# Reading a Binder Interface, One Mutation at a Time

The target is a type II toxin-antitoxin system VapC family toxin from the DPANN group.

Target sequence: MNQEKPGTEQIIYYDTYALYAIALGQENYLSFIKGFHIKTSLMNLYELYYSLLRDGKEQLAERFLLRILPNCIEITPNIVKNAAKFRLQYSKLKLSYIDCLGYNIAKSHNIKFLTGDPGFRDLPEVIFVR

Starting binder, 92 residues: EEEEEEEDERIERRADRILREVMEEIEEEGGGGDDDEREKLRKMLKKFILKIFKAESEEEFQDAVRAFREVKRLTDGDDEIAARVLRALLAQ

Here is the predicted structure of the unmutated complex.
């Protein structure tokens, strides 16, 4: 259609909750396969790797890390500053440091933030999937 | 019509690529059974992958979800094979 460019997939930033659900084969993220390209960051992968280690799934953690690693966006000083200000502004929501970084990476790149964390549900540019 | 056929072929090639990757991972870990069991699994996984890529309506999407659940059920409740497919789909 005149609003859609051929071959363009929507880029979405995946938080740790989303990555963890996908790593374990949970079906609630199936709707984001067609037409989407994933981005995330090393901080989300750090948290993901830890979570999978805690579950005793080191081989899975290694394979999935390597598979997603090329899709990481760099954390810049401006993102650090914006994430810190954001977390302070929304301190009553008790959002994690890593989620605040991820949300602000997504915001700085003008892409949507895909999360299973209900704390983000009503924030702008969020796709909430439990 | 030519664009639709080209898109279908593109989808088929993407599905085959994902399927090949998943089946290779399964074989590397010593799974998948004999040739007959592996071919049945391959067909089941391809069916799911095509359904998810081609789904355009809620009903078609739910059909893809049912195919995904069937993969999980037929692999003895070990969700690892279904998870491999989902991970491969995501990284594409």
């Amino acid at each position: 259609m005149n609003q859609e460019k051929p071959g363009t997939e929507q880029i979405i930033y995946y938080d740790t909750y989303a990555l963890y659900a996908i790593a374990l084969g949970q079906e609630n993220y199936l709707s984001f396969i067609k037409g989407f390209h994933i981005k995330t960051s090393l901080m989300n992968l750090y948290e993901l790797y830890y979570s999978l280690l805690r579950d005793g799934k080191e081989q899975l953690a290694e394979r999935f890390l390597l598979r997603i690693l090329p899709n990481c966006i760099e954390i810049t000083p401006n993102i650090v500053k914006n994430a810190a200000k954001f977390r302070l502004q929304y301190s009553k929501l008790k959002l994690s440091y890593i989620d605040c970084l991820g949300y602000n990476i997504a915001k700085s790149h003008n892409i949507k933030f895909l999360t299973g964390d209900p704390g983000f549900r009503d924030l702008p540019e969020v796709i909430f999937v439990r | 019509e030519e664009e639709e056929e080209e898109e279908d072929e593109r989808i088929e090639r993407r599905a085959d690529r994902i399927l090949r990757e998943v089946m290779e991972e399964i074989e590397e870990e010593g799974g998948g059974g004999d040739d007959d069991e592996r071919e049945k699994l391959r067909k089941m996984l391809k069916k799911f992958i095509l359904k998810i890529f081609k789904a355009e309506s809620e009903e078609e999407f739910q059909d893809a979800v049912r195919a995904f659940r069937e993969v999980k059920r037929l692999t003895d409740g070990d969700d690892e094979i279904a998870a491999r497919v989902l991970r491969a789909l995501l990284a594409q």

All structures and effects described here are computed by a structure prediction model, not measured, and may not reflect real binding.

## 1. A88I

A88 sits on the binder's helix 4, just grazing the target's R67. Tell me what A88I does to affinity for the target.

Prediction: Raises it. I88 now packs against R67, probably because its larger side chain covers more of that residue. The working design now carries A88I.

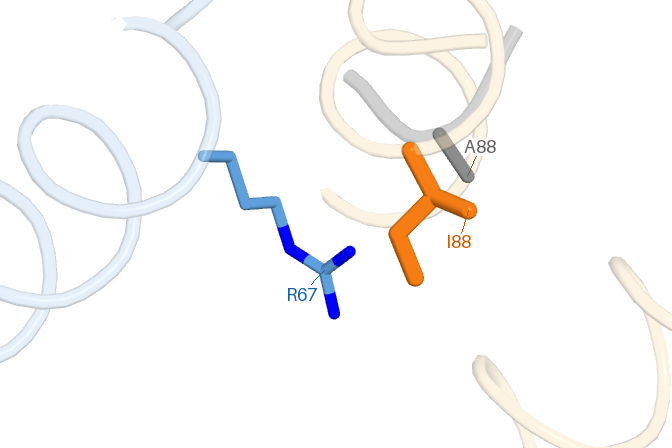
Close-up of A88I, with the old side chain in gray, the new one in orange and the target's R67 in blue. Here and below, any dashes link polar atoms that lie close in one sampled model; the text counts only contacts that most of the models share.

## 2. F48Q

F48, on helix 2, packs against the target's L30. True or false: compared with the working design, F48Q changes binding to the target very little.

Prediction: False; binding deteriorates, and by a wide margin. The model can no longer place the binder with confidence. Q is polar and lacks the aromatic ring, a likely poor match for L30. The working design keeps F48.

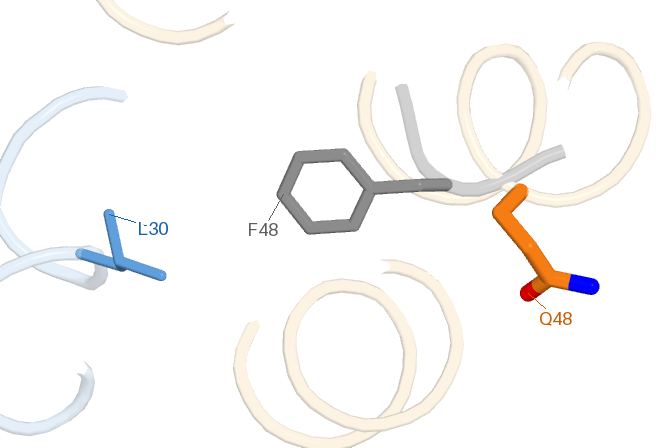
Close-up of F48Q near the target's L30.

## 3. F61Y and A91T

F61, on helix 3, packs against the target's L30 and S31; A91, on helix 4, packs against R67. True or false: F61Y and A91T together would cost the binder some of its binding to the target.

Prediction: False; binding is retained, without a clear gain. Y61 keeps both contacts and its side chain hydrogen-bonds to the backbone of S31. T91 hydrogen-bonds to R67 and also reaches I38 and I68. Meanwhile, the binder's R87 loses contacts with A23 and L60, which may offset these additions. Neither mutation is carried forward.

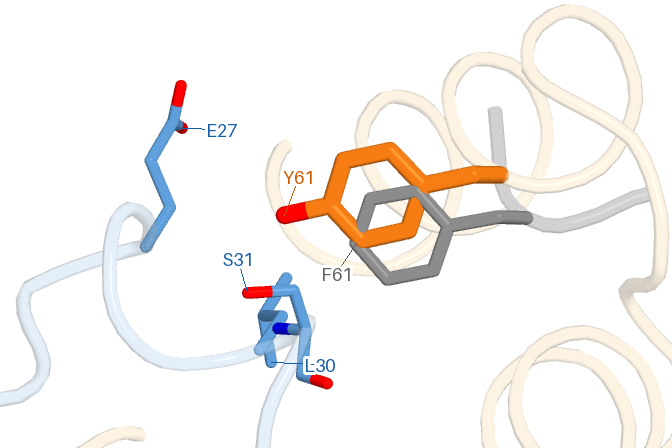
Close-up of F61Y, with the target's E27, L30 and S31.

## 4. F61Y and A83G

F61 still packs against the target's L30 and S31, while A83, on helix 4, packs against L24. Tell me what F61Y and A83G together do to affinity for the target.

Prediction: Leaves it unchanged. Y61 keeps its packing, and G83, with no side chain beyond hydrogen, only brushes the target around L24. Y is still aromatic, which may be why it fits here. The working design stays as it was.

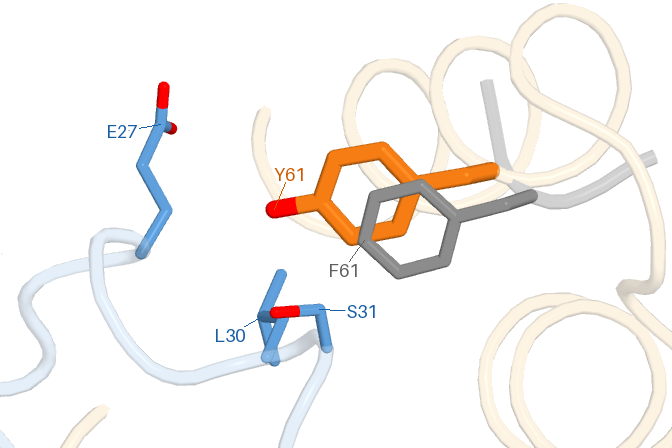
Close-up of F61Y in the pair with A83G, with the target's E27, L30 and S31.

## 5. E3K

E3, on helix 1, has no steady contact with the target. True or false: compared with the working design, E3K changes binding to the target very little.

Prediction: True. K3 makes no steady contact either, so even reversing the charge has little to act on. The mutation is not kept.

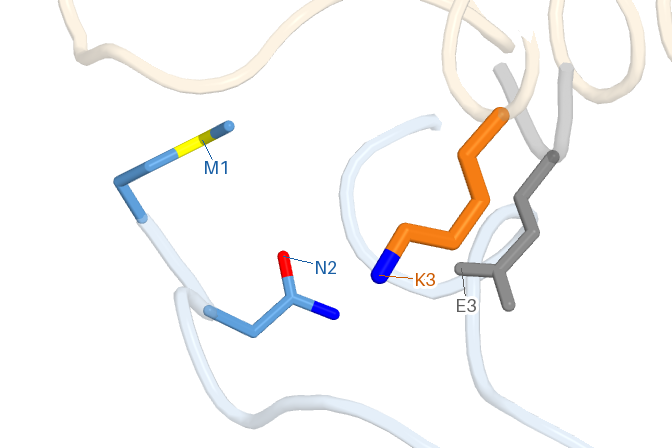
Close-up of E3K, with the target's M1 and N2.

## 6. E3V, A83G and L90M

E3 touches nothing steadily and A83 packs against the target's L24. L90, on helix 4, sits among the target's Y14, I22, I38, F64 and I68. True or false: this triple variant would cost the binder some of its binding to the target.

Prediction: False; binding is retained. M90 packs against the same five residues as L90, plausibly because both side chains are nonpolar and similar in size. V3 still lacks a steady contact, and G83 only brushes the target. None of the three is carried forward.

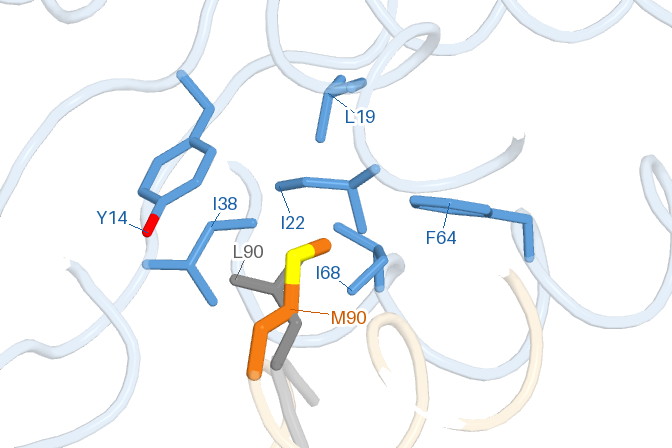
Close-up of L90M, with the target's Y14, L19, I22, I38, F64 and I68.

## 7. F68K

F68, on helix 3, packs against the target's E27 and L30. Tell me what F68K does to affinity for the target.

Prediction: Raises it. K68 forms a salt bridge with E27, and its side chain hydrogen-bonds to the backbone of G25. A positive charge beside the acidic E27 is the likely reason. F68K joins A88I in the working design.

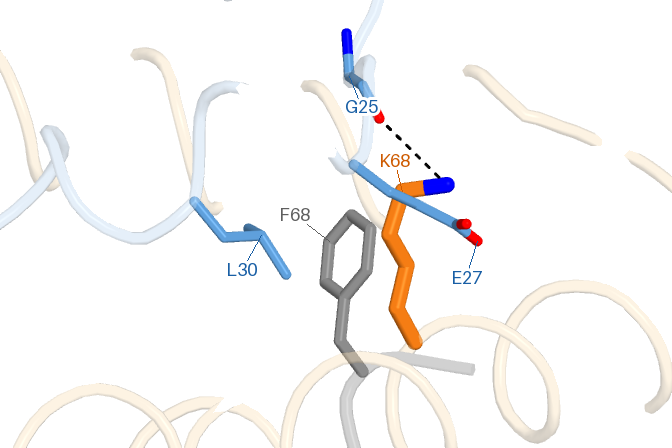
Close-up of F68K, with the target's G25, E27 and L30.

## 8. F48M

In the current working design, F48 only lightly touches the target's L30. True or false: compared with the working design, F48M changes binding to the target very little.

Prediction: False; binding deteriorates sharply, and the model finds no pose it trusts. M is nonpolar, so greasiness alone seems insufficient; the aromatic ring may matter. So light a contact with L30 does not fully explain so large a loss. F48 stays.

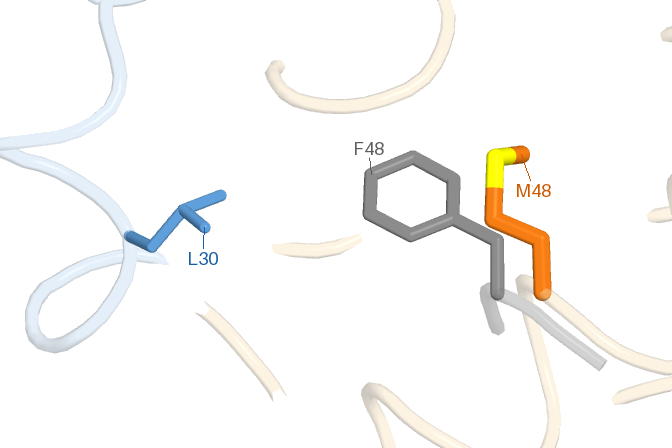
Close-up of F48M laid onto the earlier design's pose, with the target's L30.

## 9. E21D

E21, on helix 1, forms a salt bridge with the target's R67. True or false: E21D would cost the binder some of its binding to the target.

Prediction: True, binding is lost, and heavily. The binder is no longer placed with confidence. D keeps the negative charge on a shorter side chain, so length may matter here. E21 stays.

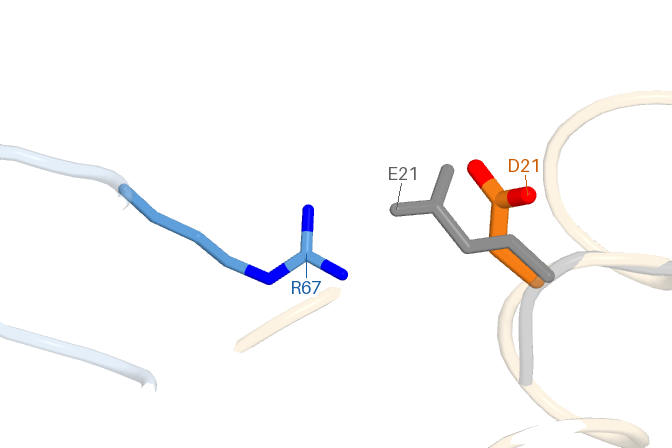
Close-up of E21D laid onto the earlier design's pose, with the target's R67.

## 10. A91T

A91T now comes alone, on a working design that carries K68. A91 packs against the target's R67. Tell me what A91T does to affinity for the target.

Prediction: Raises it. T91 keeps R67 and adds packing against I68, probably because it is slightly larger than A. The working design now carries A88I, F68K and A91T.

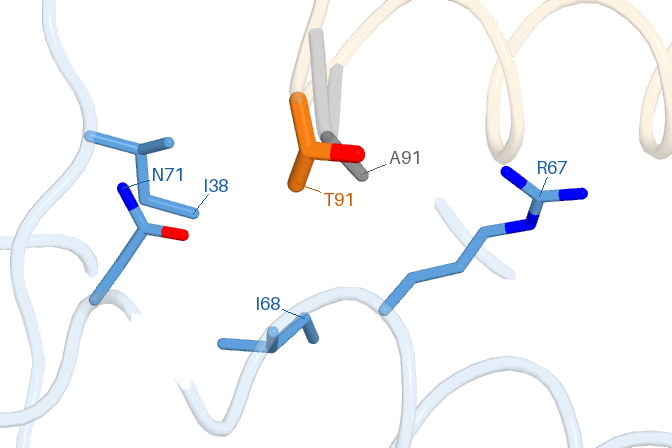
Close-up of A91T, with the target's I38, R67, I68 and N71.

## 11. I52L

I52, on helix 2, packs against the target's K34. True or false: compared with the working design, I52L changes binding to the target very little.

Prediction: False; binding deteriorates. L52 only skims L30, I33 and K34. The two side chains are equally greasy and differ only in shape, so the weaker packing may be to blame. I52 stays for now.

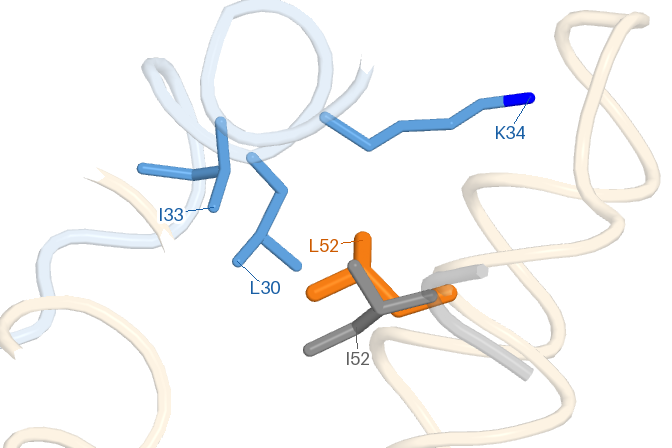
Close-up of I52L, with the target's L30, I33 and K34.

## 12. E25Y

E25, on helix 1, forms salt bridges with the target's R63 and R67 and packs against R63. True or false: E25Y would cost the binder some of its binding to the target.

Prediction: True, binding is lost, by a large margin, and no pose is modelled confidently. Y has no negative charge to offer the two arginines, which is the likely problem. E25 stays.

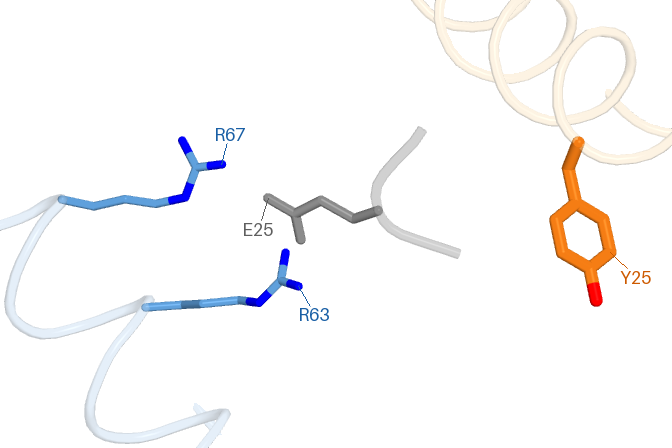
Close-up of E25Y laid onto the earlier design's pose, with the target's R63 and R67.

## 13. K68R

K68 forms a salt bridge with the target's E27, and its side chain hydrogen-bonds to the backbone of G25. Tell me what K68R does to affinity for the target.

Prediction: Lowers it, by a lot. R68 keeps the hydrogen bond and still packs against E27, but the salt bridge is gone. R is also positive, so charge alone is not enough; its bulkier end may fit less well. K68 stays.

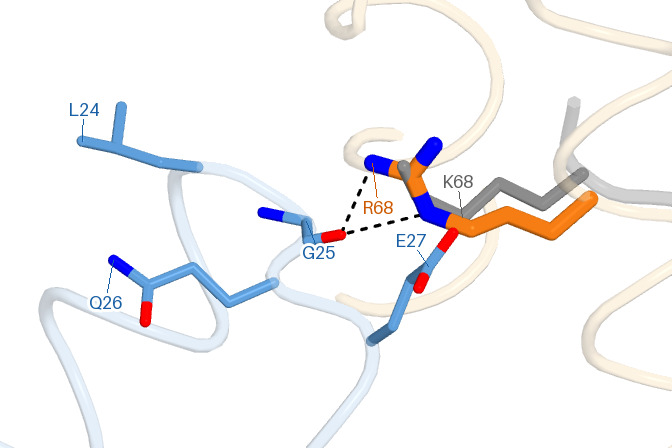
Close-up of K68R, with the target's L24, G25, Q26 and E27.

## 14. E21Q

E21 still forms its salt bridge with the target's R67. True or false: compared with the working design, E21Q changes binding to the target very little.

Prediction: True. Q21 barely meets R67 and the salt bridge disappears, yet little changes. Q is about as long as E, so, set beside E21D, length seems to matter more here than charge. The working design keeps E21.

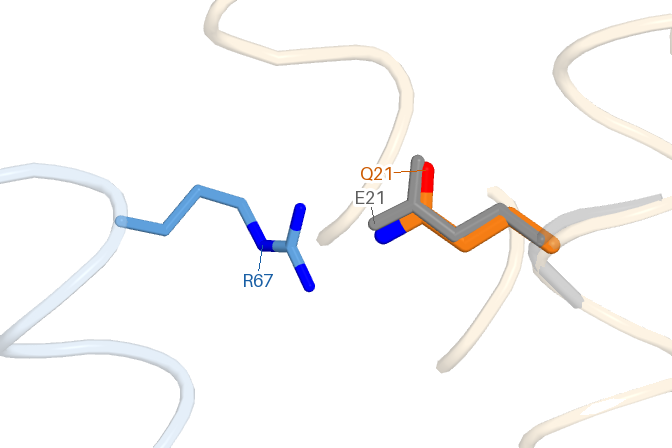
Close-up of E21Q, with the target's R67.

## 15. F53D

F53, on helix 2, hydrogen-bonds through its backbone to the target's K34. True or false: F53D would cost the binder some of its binding to the target.

Prediction: True, binding is lost, and severely. D53 keeps the backbone bond and even adds a salt bridge with K34, but A55's backbone bond to K34 disappears. Putting a charge where a nonpolar side chain sat is a likely cost. F53 stays.

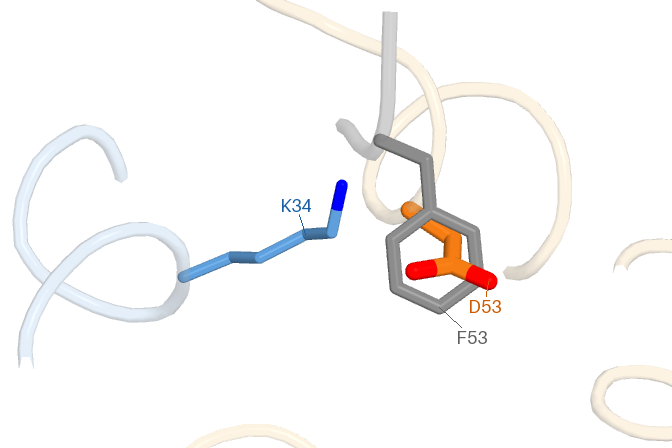
Close-up of F53D, with the target's K34.

## 16. I88V

I88, gained in the first trial, packs against the target's R67. Tell me what I88V does to affinity for the target.

Prediction: Leaves it unchanged. V88 still packs against R67; it is only slightly smaller and equally nonpolar, which probably explains the tolerance. I88 stays.

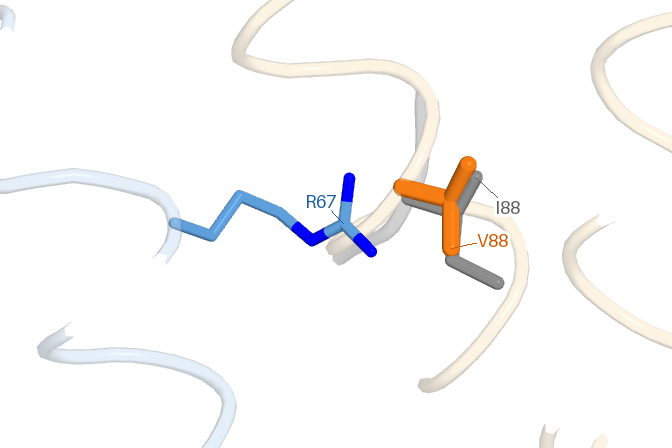
Close-up of I88V, with the target's R67.

## 17. I52L, V65A and R87L

I52 packs against the target's K34, and V65, on helix 3, against E27. R87, on helix 4, packs against A23, L60 and F64, with its side chain hydrogen-bonded to the backbone of A23. True or false: compared with the working design, this triple variant changes binding to the target very little.

Prediction: False; binding improves. L87 packs against R63, F64, R67 and I68, L52 against L30, and A65 still against E27. Removing a positive charge near R63 and R67 may help, but the three mutations are not separated, so none earns the credit alone. All three are carried forward.

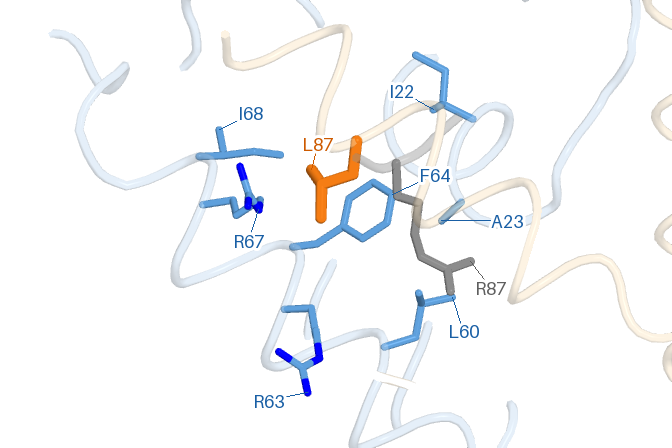
Close-up of R87L, with the target's I22, A23, L60, R63, F64, R67 and I68.

## 18. F53L and F61Y

F53's backbone hydrogen-bonds to the target's K34, and F61 packs against L30 and S31. True or false: F53L and F61Y together would cost the binder some of its binding to the target.

Prediction: False; it gains binding. L53 keeps the backbone bond, Y61 keeps its packing, and L52's backbone now also bonds to K34. That extra bond may contribute, though the pair cannot be untangled. Both mutations are carried forward.

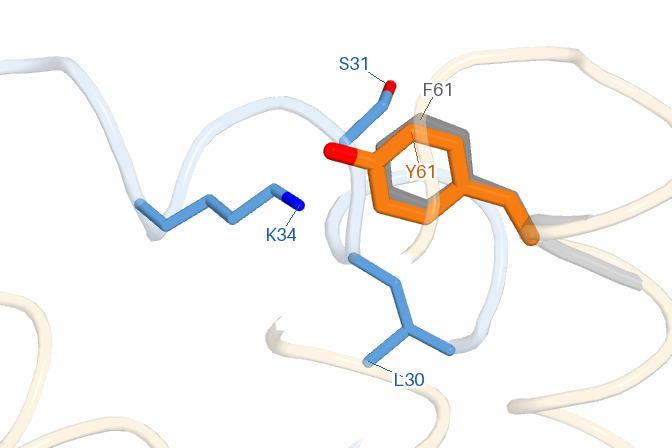
Close-up of F61Y, with the target's L30, S31 and K34.

## The final design

The last working design is the best overall, predicted to bind far better than the start. It carries A88I, F68K, A91T, I52L, V65A, R87L, F53L and F61Y.

Final sequence: EEEEEEEDERIERRADRILREVMEEIEEEGGGGDDDEREKLRKMLKKFILKLLKAESEEEYQDAARAKREVKRLTDGDDEIAARVLLILLTQ

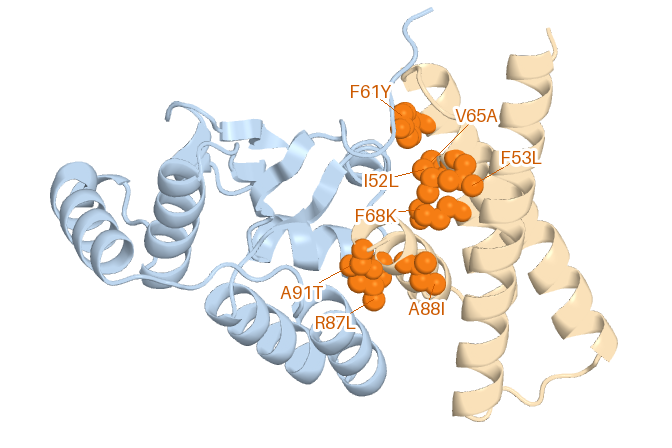
The whole final complex, with the target in pale blue, the binder in pale orange and the side chains that differ from the start as orange spheres.

## What this target wants from a binder

The predictions favor an acidic helix 1 facing the target's R63 and R67. E25 should keep its charge; position 21 accepts E or Q but not the shorter D. E28 and E29 also pair with R63, though neither was tested.

On helix 2, keep F48, since both replacements fail. Position 53 suits a nonpolar side chain and not D, while the backbones of 52, 53 and 55 hold K34. L52 does worse alone but is part of a winning trio, so its value depends on context.

On helix 3, position 61 takes F or Y, and position 68 wants K beside E27, rather than F or R.

On helix 4, L86, L89 and L90 offer nonpolar surface to residues such as I33 and I38. Position 88 favors I or V over A, and T91 helps by itself in the later design. L87 looks promising near F64 and I68, but was only tried in company.

Avoid assuming that a new salt bridge pays for itself: D53 gains one and still fares far worse.